# Minibinder design against a DUF3310 domain-containing protein

Target sequence: MADQVKKPSHYFRYKIEPVTFIMQNDIPYAEGNAIKYLCRWRFKHSTKEKQLEDLNKAKQYIDLLIEKETQTEIKLKLGK

Starting binder: MTQKEIERLAVRFVVLGNVLDDLDEFLSEEEIAKLEKEREEIANEANITETPGMRIGALDILTKEPNSGFAEIYNKILSR

The two are predicted to dock like this:
Amino acid sequence: MADQVKKPSHYFRYKIEPVTFIMQNDIPYAEGNAIKYLCRWRFKHSTKEKQLEDLNKAKQYIDLLIEKETQTEIKLKLGK
Amino acid sequence: MTQKEIERLAVRFVVLGNVLDDLDEFLSEEEIAKLEKEREEIANEANITETPGMRIGALDILTKEPNSGFAEIYNKILSR
Repeated sequence: MADQVKKPSHYFRYKIEPVTFIMQNDIPYAEGNAIKYLCRWRFKHSTKEKQLEDLNKAKQYIDLLIEKETQTEIKLKLGK
Repeated sequence: MTQKEIERLAVRFVVLGNVLDDLDEFLSEEEIAKLEKEREEIANEANITETPGMRIGALDILTKEPNSGFAEIYNKILSR
């Protein structure tokens, strides 16, 4: 009966999967990853620390876009 | 090895890491091991370390090209 082989749990929580939206609209890599992490942060990991890490990953991609648009030197702020 | 070849390998290294972090539920254990081995081979071949300069360079390239490398790998995995 239901061996859940056909339904990975954290990817089928949305009526439109984030990756489907990202790919079908040709959303660029940095924007797409920010969207991905914002959509999954509550579901992929069971610990608060890992969940907050996903939120920080979304922030890092947004910061990258801002730095690129302002022509400032790109900085990765890991663990600050 | 030319600078272009090193940059292409660095981009692929970053993208494969993202695939492993994001699409692990879509991959078999054998496929995960294959991607991890490819990442290790890239690191050895291009003498890559996870330095800020290498990651910033790869991300800079990725932010300038929509779906570069990202879509190719994601489409291959998600279309099956």

All structures and shifts in binding described here were computed, and none was checked by experiment.

## Round 1: D21T+D22Y

Under D21T+D22Y, predicted affinity fell below that of the parent sequence (the best design so far, here the starting binder). In the binder's first helix, Asp21 had formed salt bridges with target Arg40 and Lys57, and Asp22 with Lys36 and Arg40. The variant could not be placed reliably, plausibly because neither replacement offered a negative charge to this basic patch.

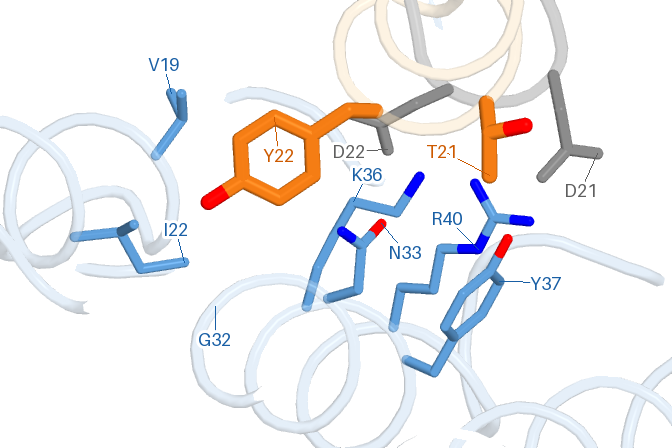
D21T+D22Y near target Lys36, Tyr37 and Arg40, with old side chains gray, new ones orange and target residues blue. Here and below, any dashes link polar atoms that lie close in one sampled model; some don't hold up in repeat predictions, and the text doesn't count them.

## Round 2: D60F+N67R

With D60F+N67R, the binder likely ranked alongside the parent sequence, which was retained. In helix 3, Phe60 gave up the aspartate's salt bridge to target Lys68 but added packing against Leu64. In helix 4, Arg67 lost the asparagine's hydrogen bond to target Asp26. The binder also moved, and gains and losses may have cancelled.

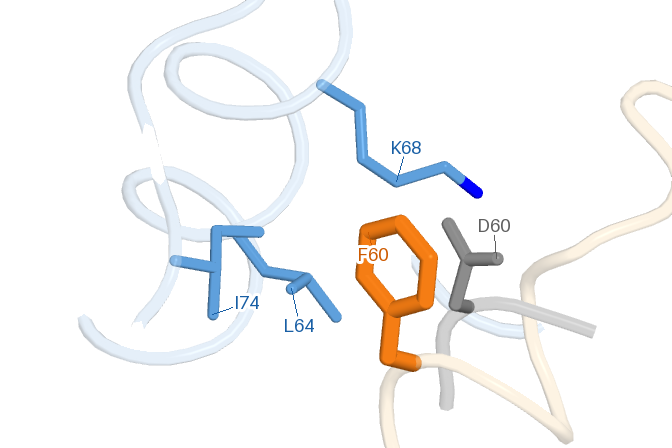
D60F beside target Leu64, Lys68 and Ile74.

## Round 3: V14L+N18S+E25D

After V14L+N18S+E25D, all in helix 1, affinity probably decreased. Binder Asn18 had hydrogen-bonded to target Tyr29, Asn33 and Lys36, Glu25 had bonded to His10, and Val14 had grazed Tyr29. The shorter serine and aspartate may have fallen short of their partners, but no dependable model of the complex emerged.

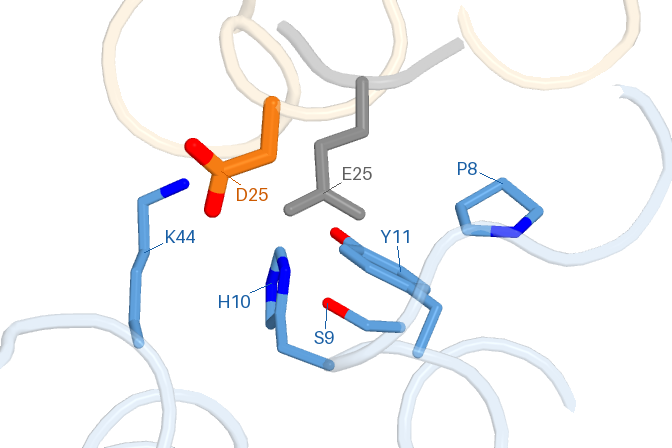
E25D overlaid on the earlier pose, near target Pro8, His10 and Lys44.

## Round 4: G57V+A58V+T63N

The G57V+A58V+T63N variant was compared with the parent sequence, and its predicted binding was judged better. In a binder loop, Thr63 had rested against target Leu64, whereas Asn63 lay against Pro28 and hydrogen-bonded to the backbone of Tyr29. That bond may have anchored the loop. The two valines made no lasting target contact, though they could have favored a useful shape in helix 3. All three changes were carried forward.

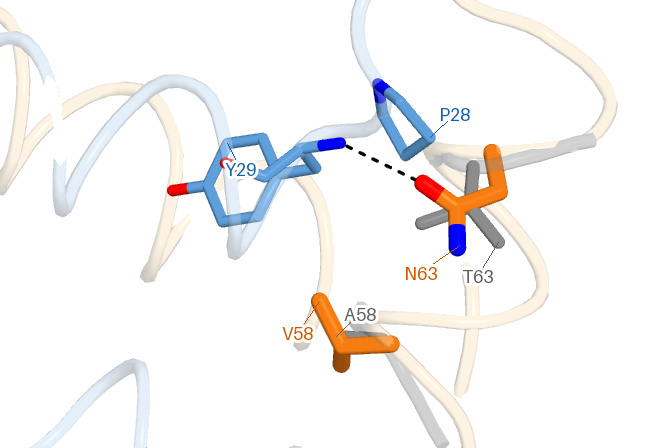
T63N and A58V near target Pro28 and Tyr29, with the old binder overlaid on the new pose.

## Round 5: N18M+L78F

Once N18M+L78F was introduced, binding was expected to decrease relative to the new parent sequence. Binder Met18 packed against target Tyr29 and bonded to it through the backbone, having no side-chain amide to do so. Phe78, in helix 4, lost the leucine's faint contact with target Val19. The binder shifted and its Asp21 separated from target Arg40, a likely cost.

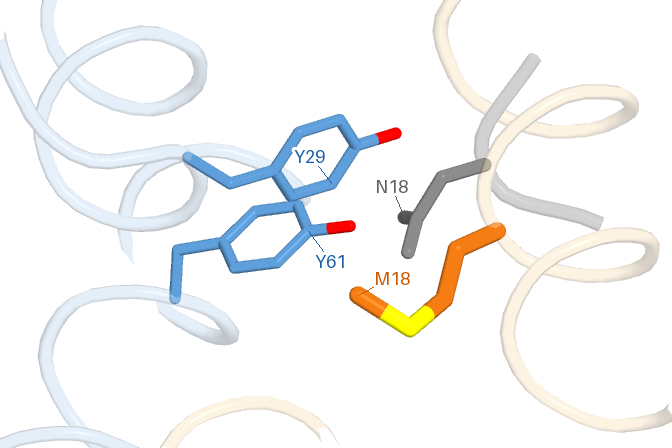
N18M near target Tyr29 and Tyr61, with the old binder overlaid on the new pose.

## Round 6: V14A+I61G+F70Y

Under V14A+I61G+F70Y, predicted affinity went down. Binder Val14 and helix 4's Phe70 had both packed against target Tyr29. The smaller Ala14 hardly reached that ring, and Tyr70 only brushed target Lys36. Loop position 61 stayed clear of the target. Thinner packing around Tyr29 may explain the decline, though no single change could be blamed.

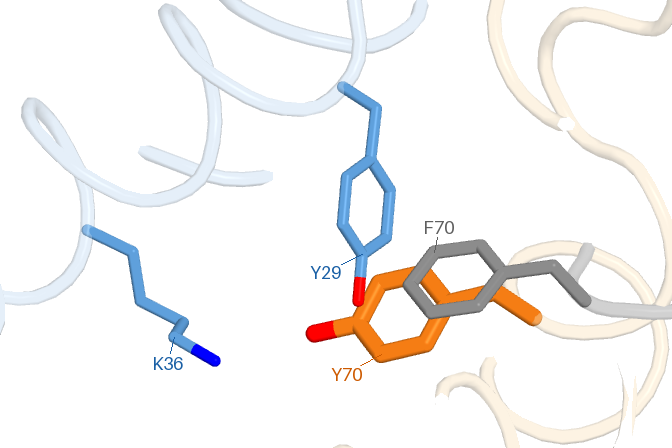
F70Y near target Tyr29 and Lys36.

## Round 7: D21Y+F26K+I56H

With D21Y+F26K+I56H, the binder likely ranked below the parent sequence. Binder Asp21 had paired with target Arg40 and Lys57, Phe26 had lain against Tyr11, and Ile56 in helix 3 against Glu67 and Lys68. No trustworthy placement was found, perhaps because an acid and two hydrophobic contacts were disturbed at once.

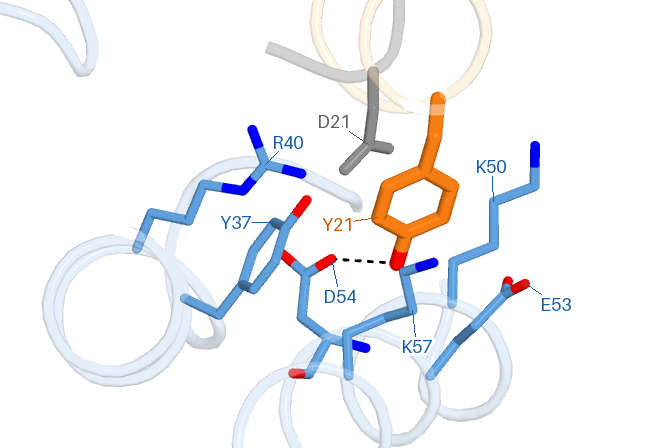
D21Y near target Tyr37, Arg40 and Lys57.

## Round 8: V14N+L62Y

After V14N+L62Y, affinity probably dropped sharply. Binder Val14 and the loop residue Leu62 had both pressed against target Tyr29. Asparagine is polar and tyrosine bulkier than leucine, so either might have spoiled the fit around that ring. The variant's position on the target remained uncertain.

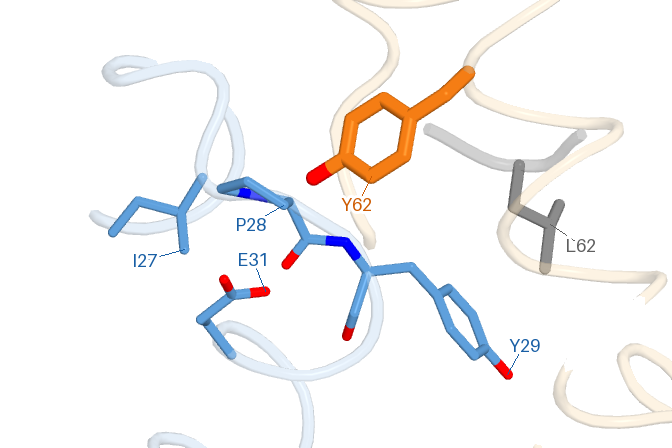
L62Y overlaid on the earlier pose, near target Pro28 and Tyr29.

## Round 9: D21M+E25I+L62M

The D21M+E25I+L62M variant was judged far worse than the parent sequence in predicted binding. Binder Met21 could not supply the aspartate's salt bridges, and Met62 replaced a branched side chain that had packed against target Tyr29. Glu25 had only skimmed target Pro8 to His10 and Lys44. Lost charge was a plausible cause, but there was no reliable structure to inspect.

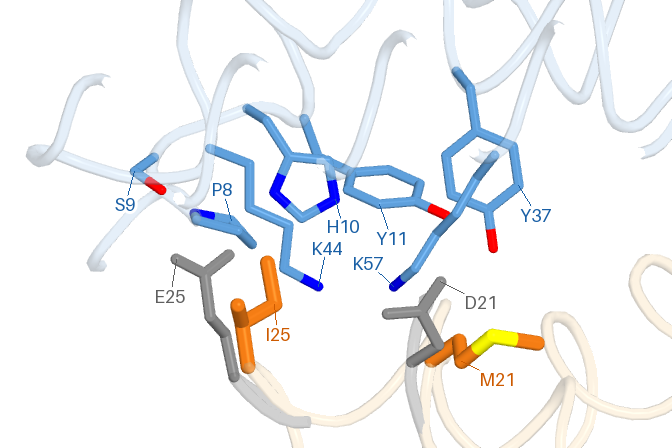
D21M and E25I overlaid on the earlier pose, near target His10, Tyr37, Lys44 and Lys57.

## Round 10: V14R+D22N+E25R

Once V14R+D22N+E25R was applied, binding was expected to weaken greatly. Binder Asn22 lacked the charge that had paired with target Lys36 and Arg40, and arginines replaced both Glu25 and the valine against target Tyr29. Helix 1 thus became much more positive opposite a basic surface. Repulsion may be why no convincing complex formed in the model.

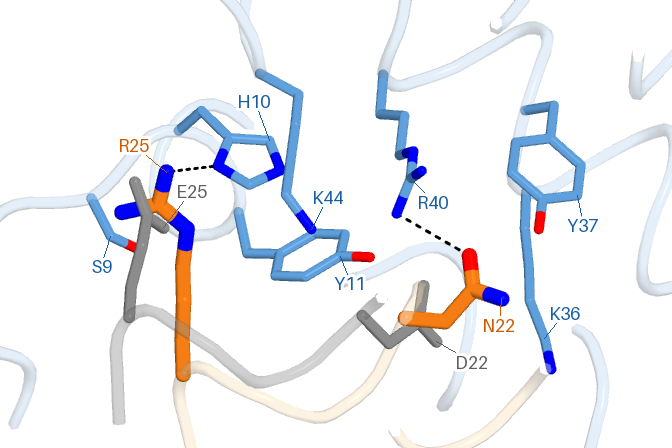
D22N and E25R near target Lys36, Arg40 and Lys44.

## Round 11: V14S+N18M+E25D

Under V14S+N18M+E25D, predicted affinity declined. Binder Ser14 lost hold of target Tyr29, while Met18 packed against it. Asp25 gained salt bridges to target Arg40 and Lys44, but the binder shifted and its Asp21 let go of Arg40 and of its side-chain bond to Tyr37. Round 5 had shown the same losses, suggesting that methionine at 18 displaced helix 1.

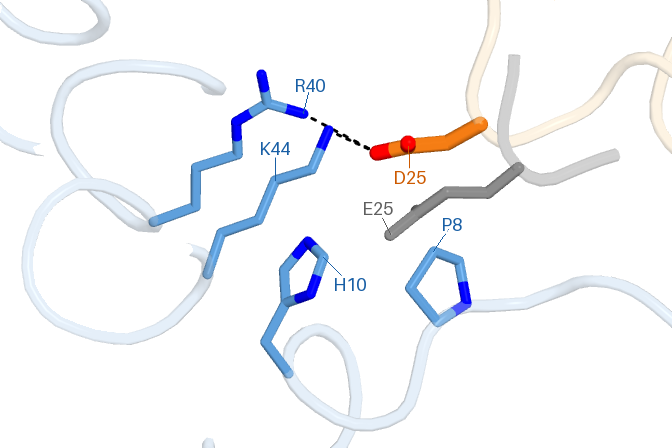
E25D near target Arg40 and Lys44, with the old binder overlaid on the new pose.

## Round 12: N18D+T51E+I61G

With N18D+T51E+I61G, the binder likely ranked above the parent sequence. Binder Asp18, much the same size as asparagine, kept the hydrogen bond to target Tyr29 and added packing against it. Its charge may also have suited the basic surface nearby. Binder Asp22 traded its salt bridge with target Lys36 for hydrogen bonds to His10 and Tyr11. Glu51 in helix 3 and Gly61 made no regular target contact, leaving their part unclear. All three changes entered the parent sequence.

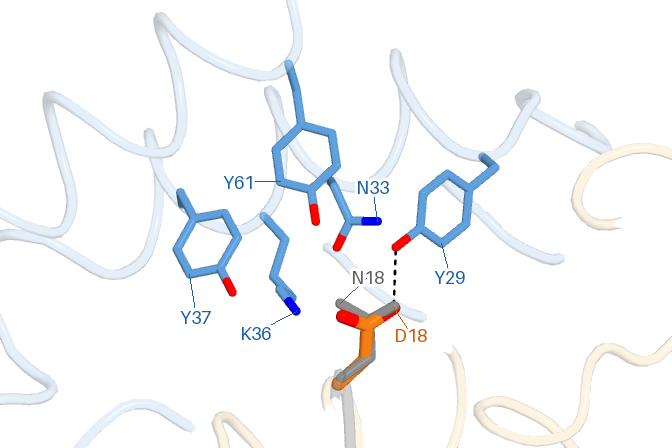
N18D near target Tyr29, Asn33 and Lys36.

## Round 13: V14Y+I56N+L62Y

After V14Y+I56N+L62Y, affinity probably fell steeply. Binder Tyr14 only grazed target Tyr29, where valine had packed. The polar Asn56 scarcely reached target Leu64 and lost the isoleucine's contact with Glu67. Tyr62 did lie against target Pro28 and Tyr29, but apparently could not offset the looser fit elsewhere.

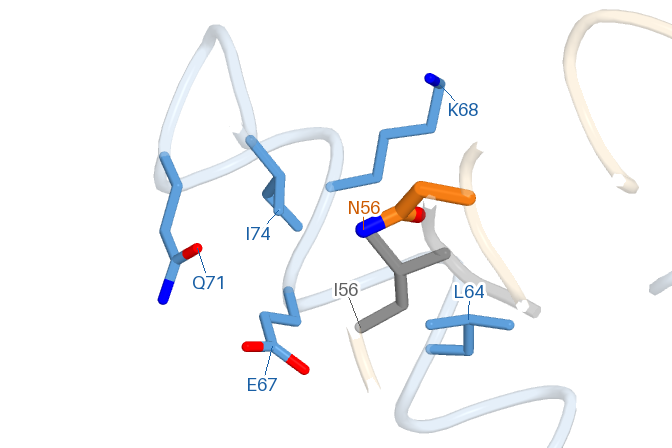
I56N near target Leu64, Glu67 and Lys68.

## Round 14: D21E+R55F+Y74A

The D21E+R55F+Y74A variant was predicted to bind far worse than the parent sequence. Binder Glu21 preserved the salt bridges to target Arg40 and Lys57 but lost the hydrogen bond to Tyr37. Phe55, in helix 3, retained contact with target Leu64 but not Tyr61. In helix 4, Ala74 gave up all the tyrosine's packing against target Tyr11, Val19 and Met23. Uncovering that hydrophobic patch may have been costly, although the change was not tested alone.

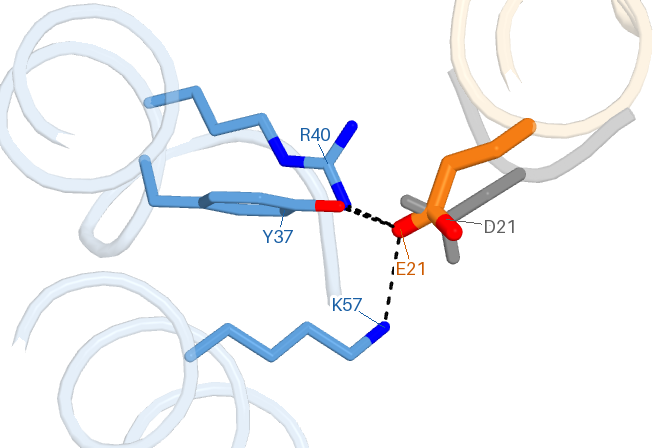
D21E beside target Tyr37, Arg40 and Lys57.

## Round 15: D22L+E25R+L62V

Once D22L+E25R+L62V was introduced, binding was expected to fall well below that of the parent sequence. Binder Leu22 packed against target Lys36, Tyr37 and Arg40, but lost the salt bridge to Arg40 and the hydrogen bonds to His10 and Tyr11. Arg25 paired with target Glu17 instead of Lys44, and Val62 still touched Tyr29. The binder moved, suggesting that the acids had helped hold helix 1 in register.

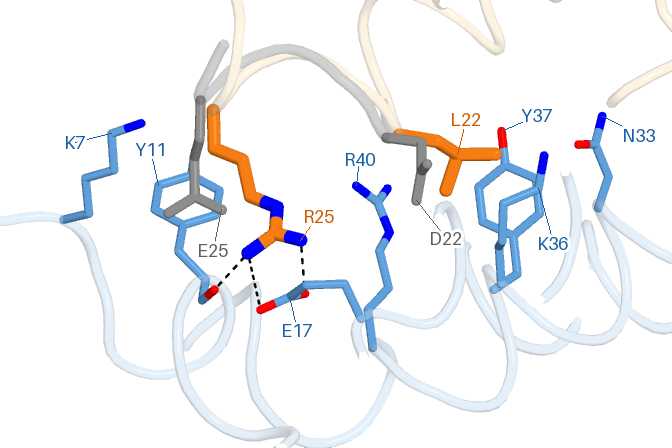
E25R and D22L near target Glu17, Lys36 and Arg40, with the old binder overlaid on the new pose.

## Round 16: R55Y+I56Y+L62V

Under R55Y+I56Y+L62V, predicted affinity dropped heavily. Binder Tyr55 left target Tyr61 and reached Leu76 and Leu78, Tyr56 added a hydrogen bond to Glu67, and Val62 stayed against Tyr29. As the binder shifted, its Glu25 lost target Lys44 and its Leu59 lost Tyr29. The contacts did not readily explain so large a fall.

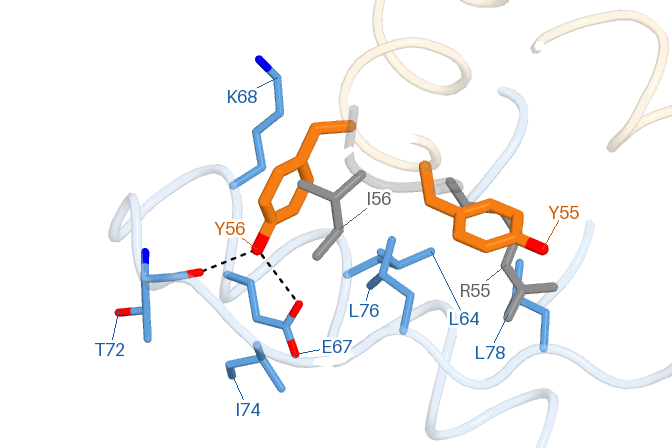
I56Y and R55Y near target Leu64, Glu67, Leu76 and Leu78.

## Round 17: E25Y+F26I+N63F

With E25Y+F26I+N63F, the binder likely ranked far below the parent sequence. Binder Glu25 had engaged target Ser9 and Lys44, Phe26 had covered Lys7, Pro8, Tyr11 and Phe12, and Asn63 had bonded to the backbone of Tyr29. The variant could not be positioned with confidence, perhaps because it lost a charge, a broad ring contact and a polar anchor together.

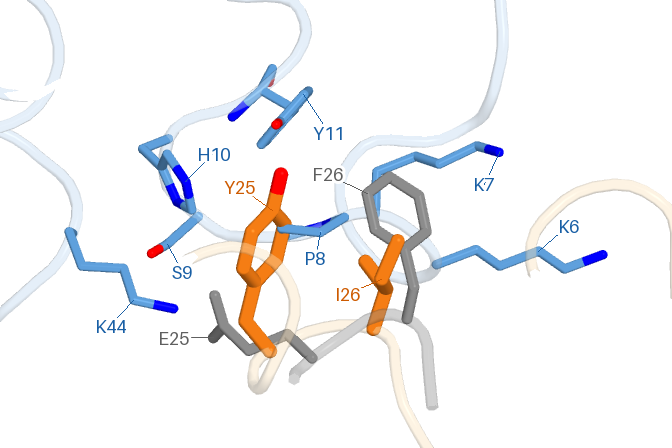
E25Y and F26I overlaid on the earlier pose, near target Pro8, Ser9, Tyr11 and Lys44.

## Round 18: G53A+F70Y

After G53A+F70Y, affinity probably increased, and both changes were kept. Binder Phe70 had only skimmed target Tyr11 and Val19, whereas Tyr70 packed against Val19 and Met23. Ala53 stayed off the target but may have steadied helix 3, where Met54 gained contact with target Gln60 and Tyr61. F70Y had also been part of the setback in round 6, so its effect may depend on the surrounding sequence.

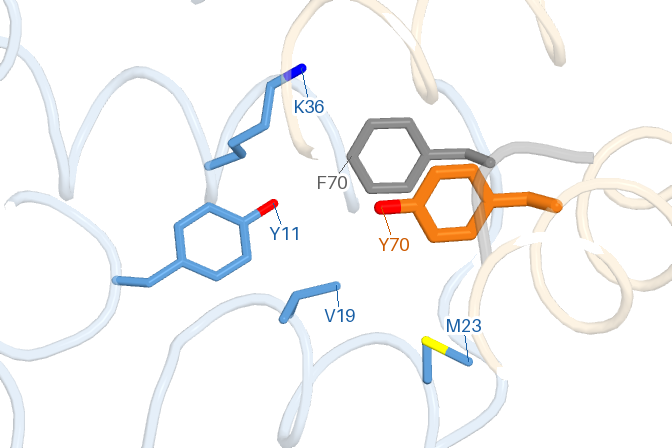
F70Y near target Tyr11, Val19 and Met23.

## Final design

The round 18 variant was the best overall. It carried N18D+T51E+G53A+G57V+A58V+I61G+T63N+F70Y and was predicted to bind far better than the starting binder, with a confidently modelled interface.

Final binder: MTQKEIERLAVRFVVLGDVLDDLDEFLSEEEIAKLEKEREEIANEANITEEPAMRIVVLDGLNKEPNSGYAEIYNKILSR

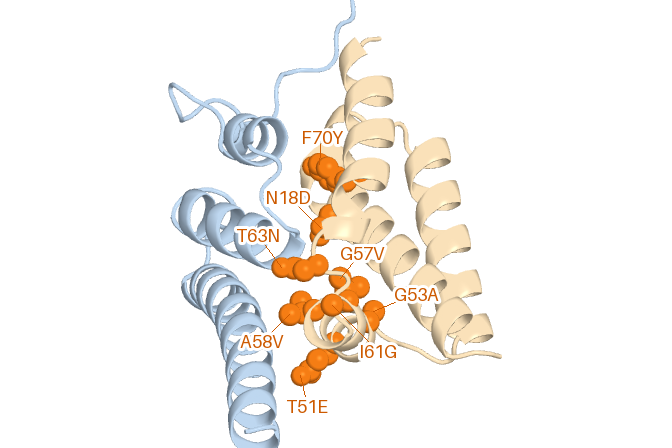
The final complex, with the target pale blue, the binder pale orange and side chains that differ from the start as orange spheres.

## What the target wants from a binder

The predictions favored short acidic side chains in binder helix 1: Asp21 and Asp22 facing target Lys36, Tyr37 and Arg40, and Asp18 near Tyr29 and Asn33. Around target Tyr29 they favored compact hydrophobic residues (binder Val14, Val57 and Val58), with Asn63 bonding to the neighboring target backbone. Aromatic rings suited two other patches, with binder Phe26 against target Pro8 and Tyr11, and binder Tyr70 and Tyr74 against target Val19 and Met23.

The predictions disfavored added positive charge in helix 1, methionine at 18 and a small residue at 74. Every variant that replaced binder Val14, Asp21, Asp22, Glu25, Phe26, Ile56 or Leu62 was also predicted to bind worse. Since changes always came in groups, these preferences remain inferences.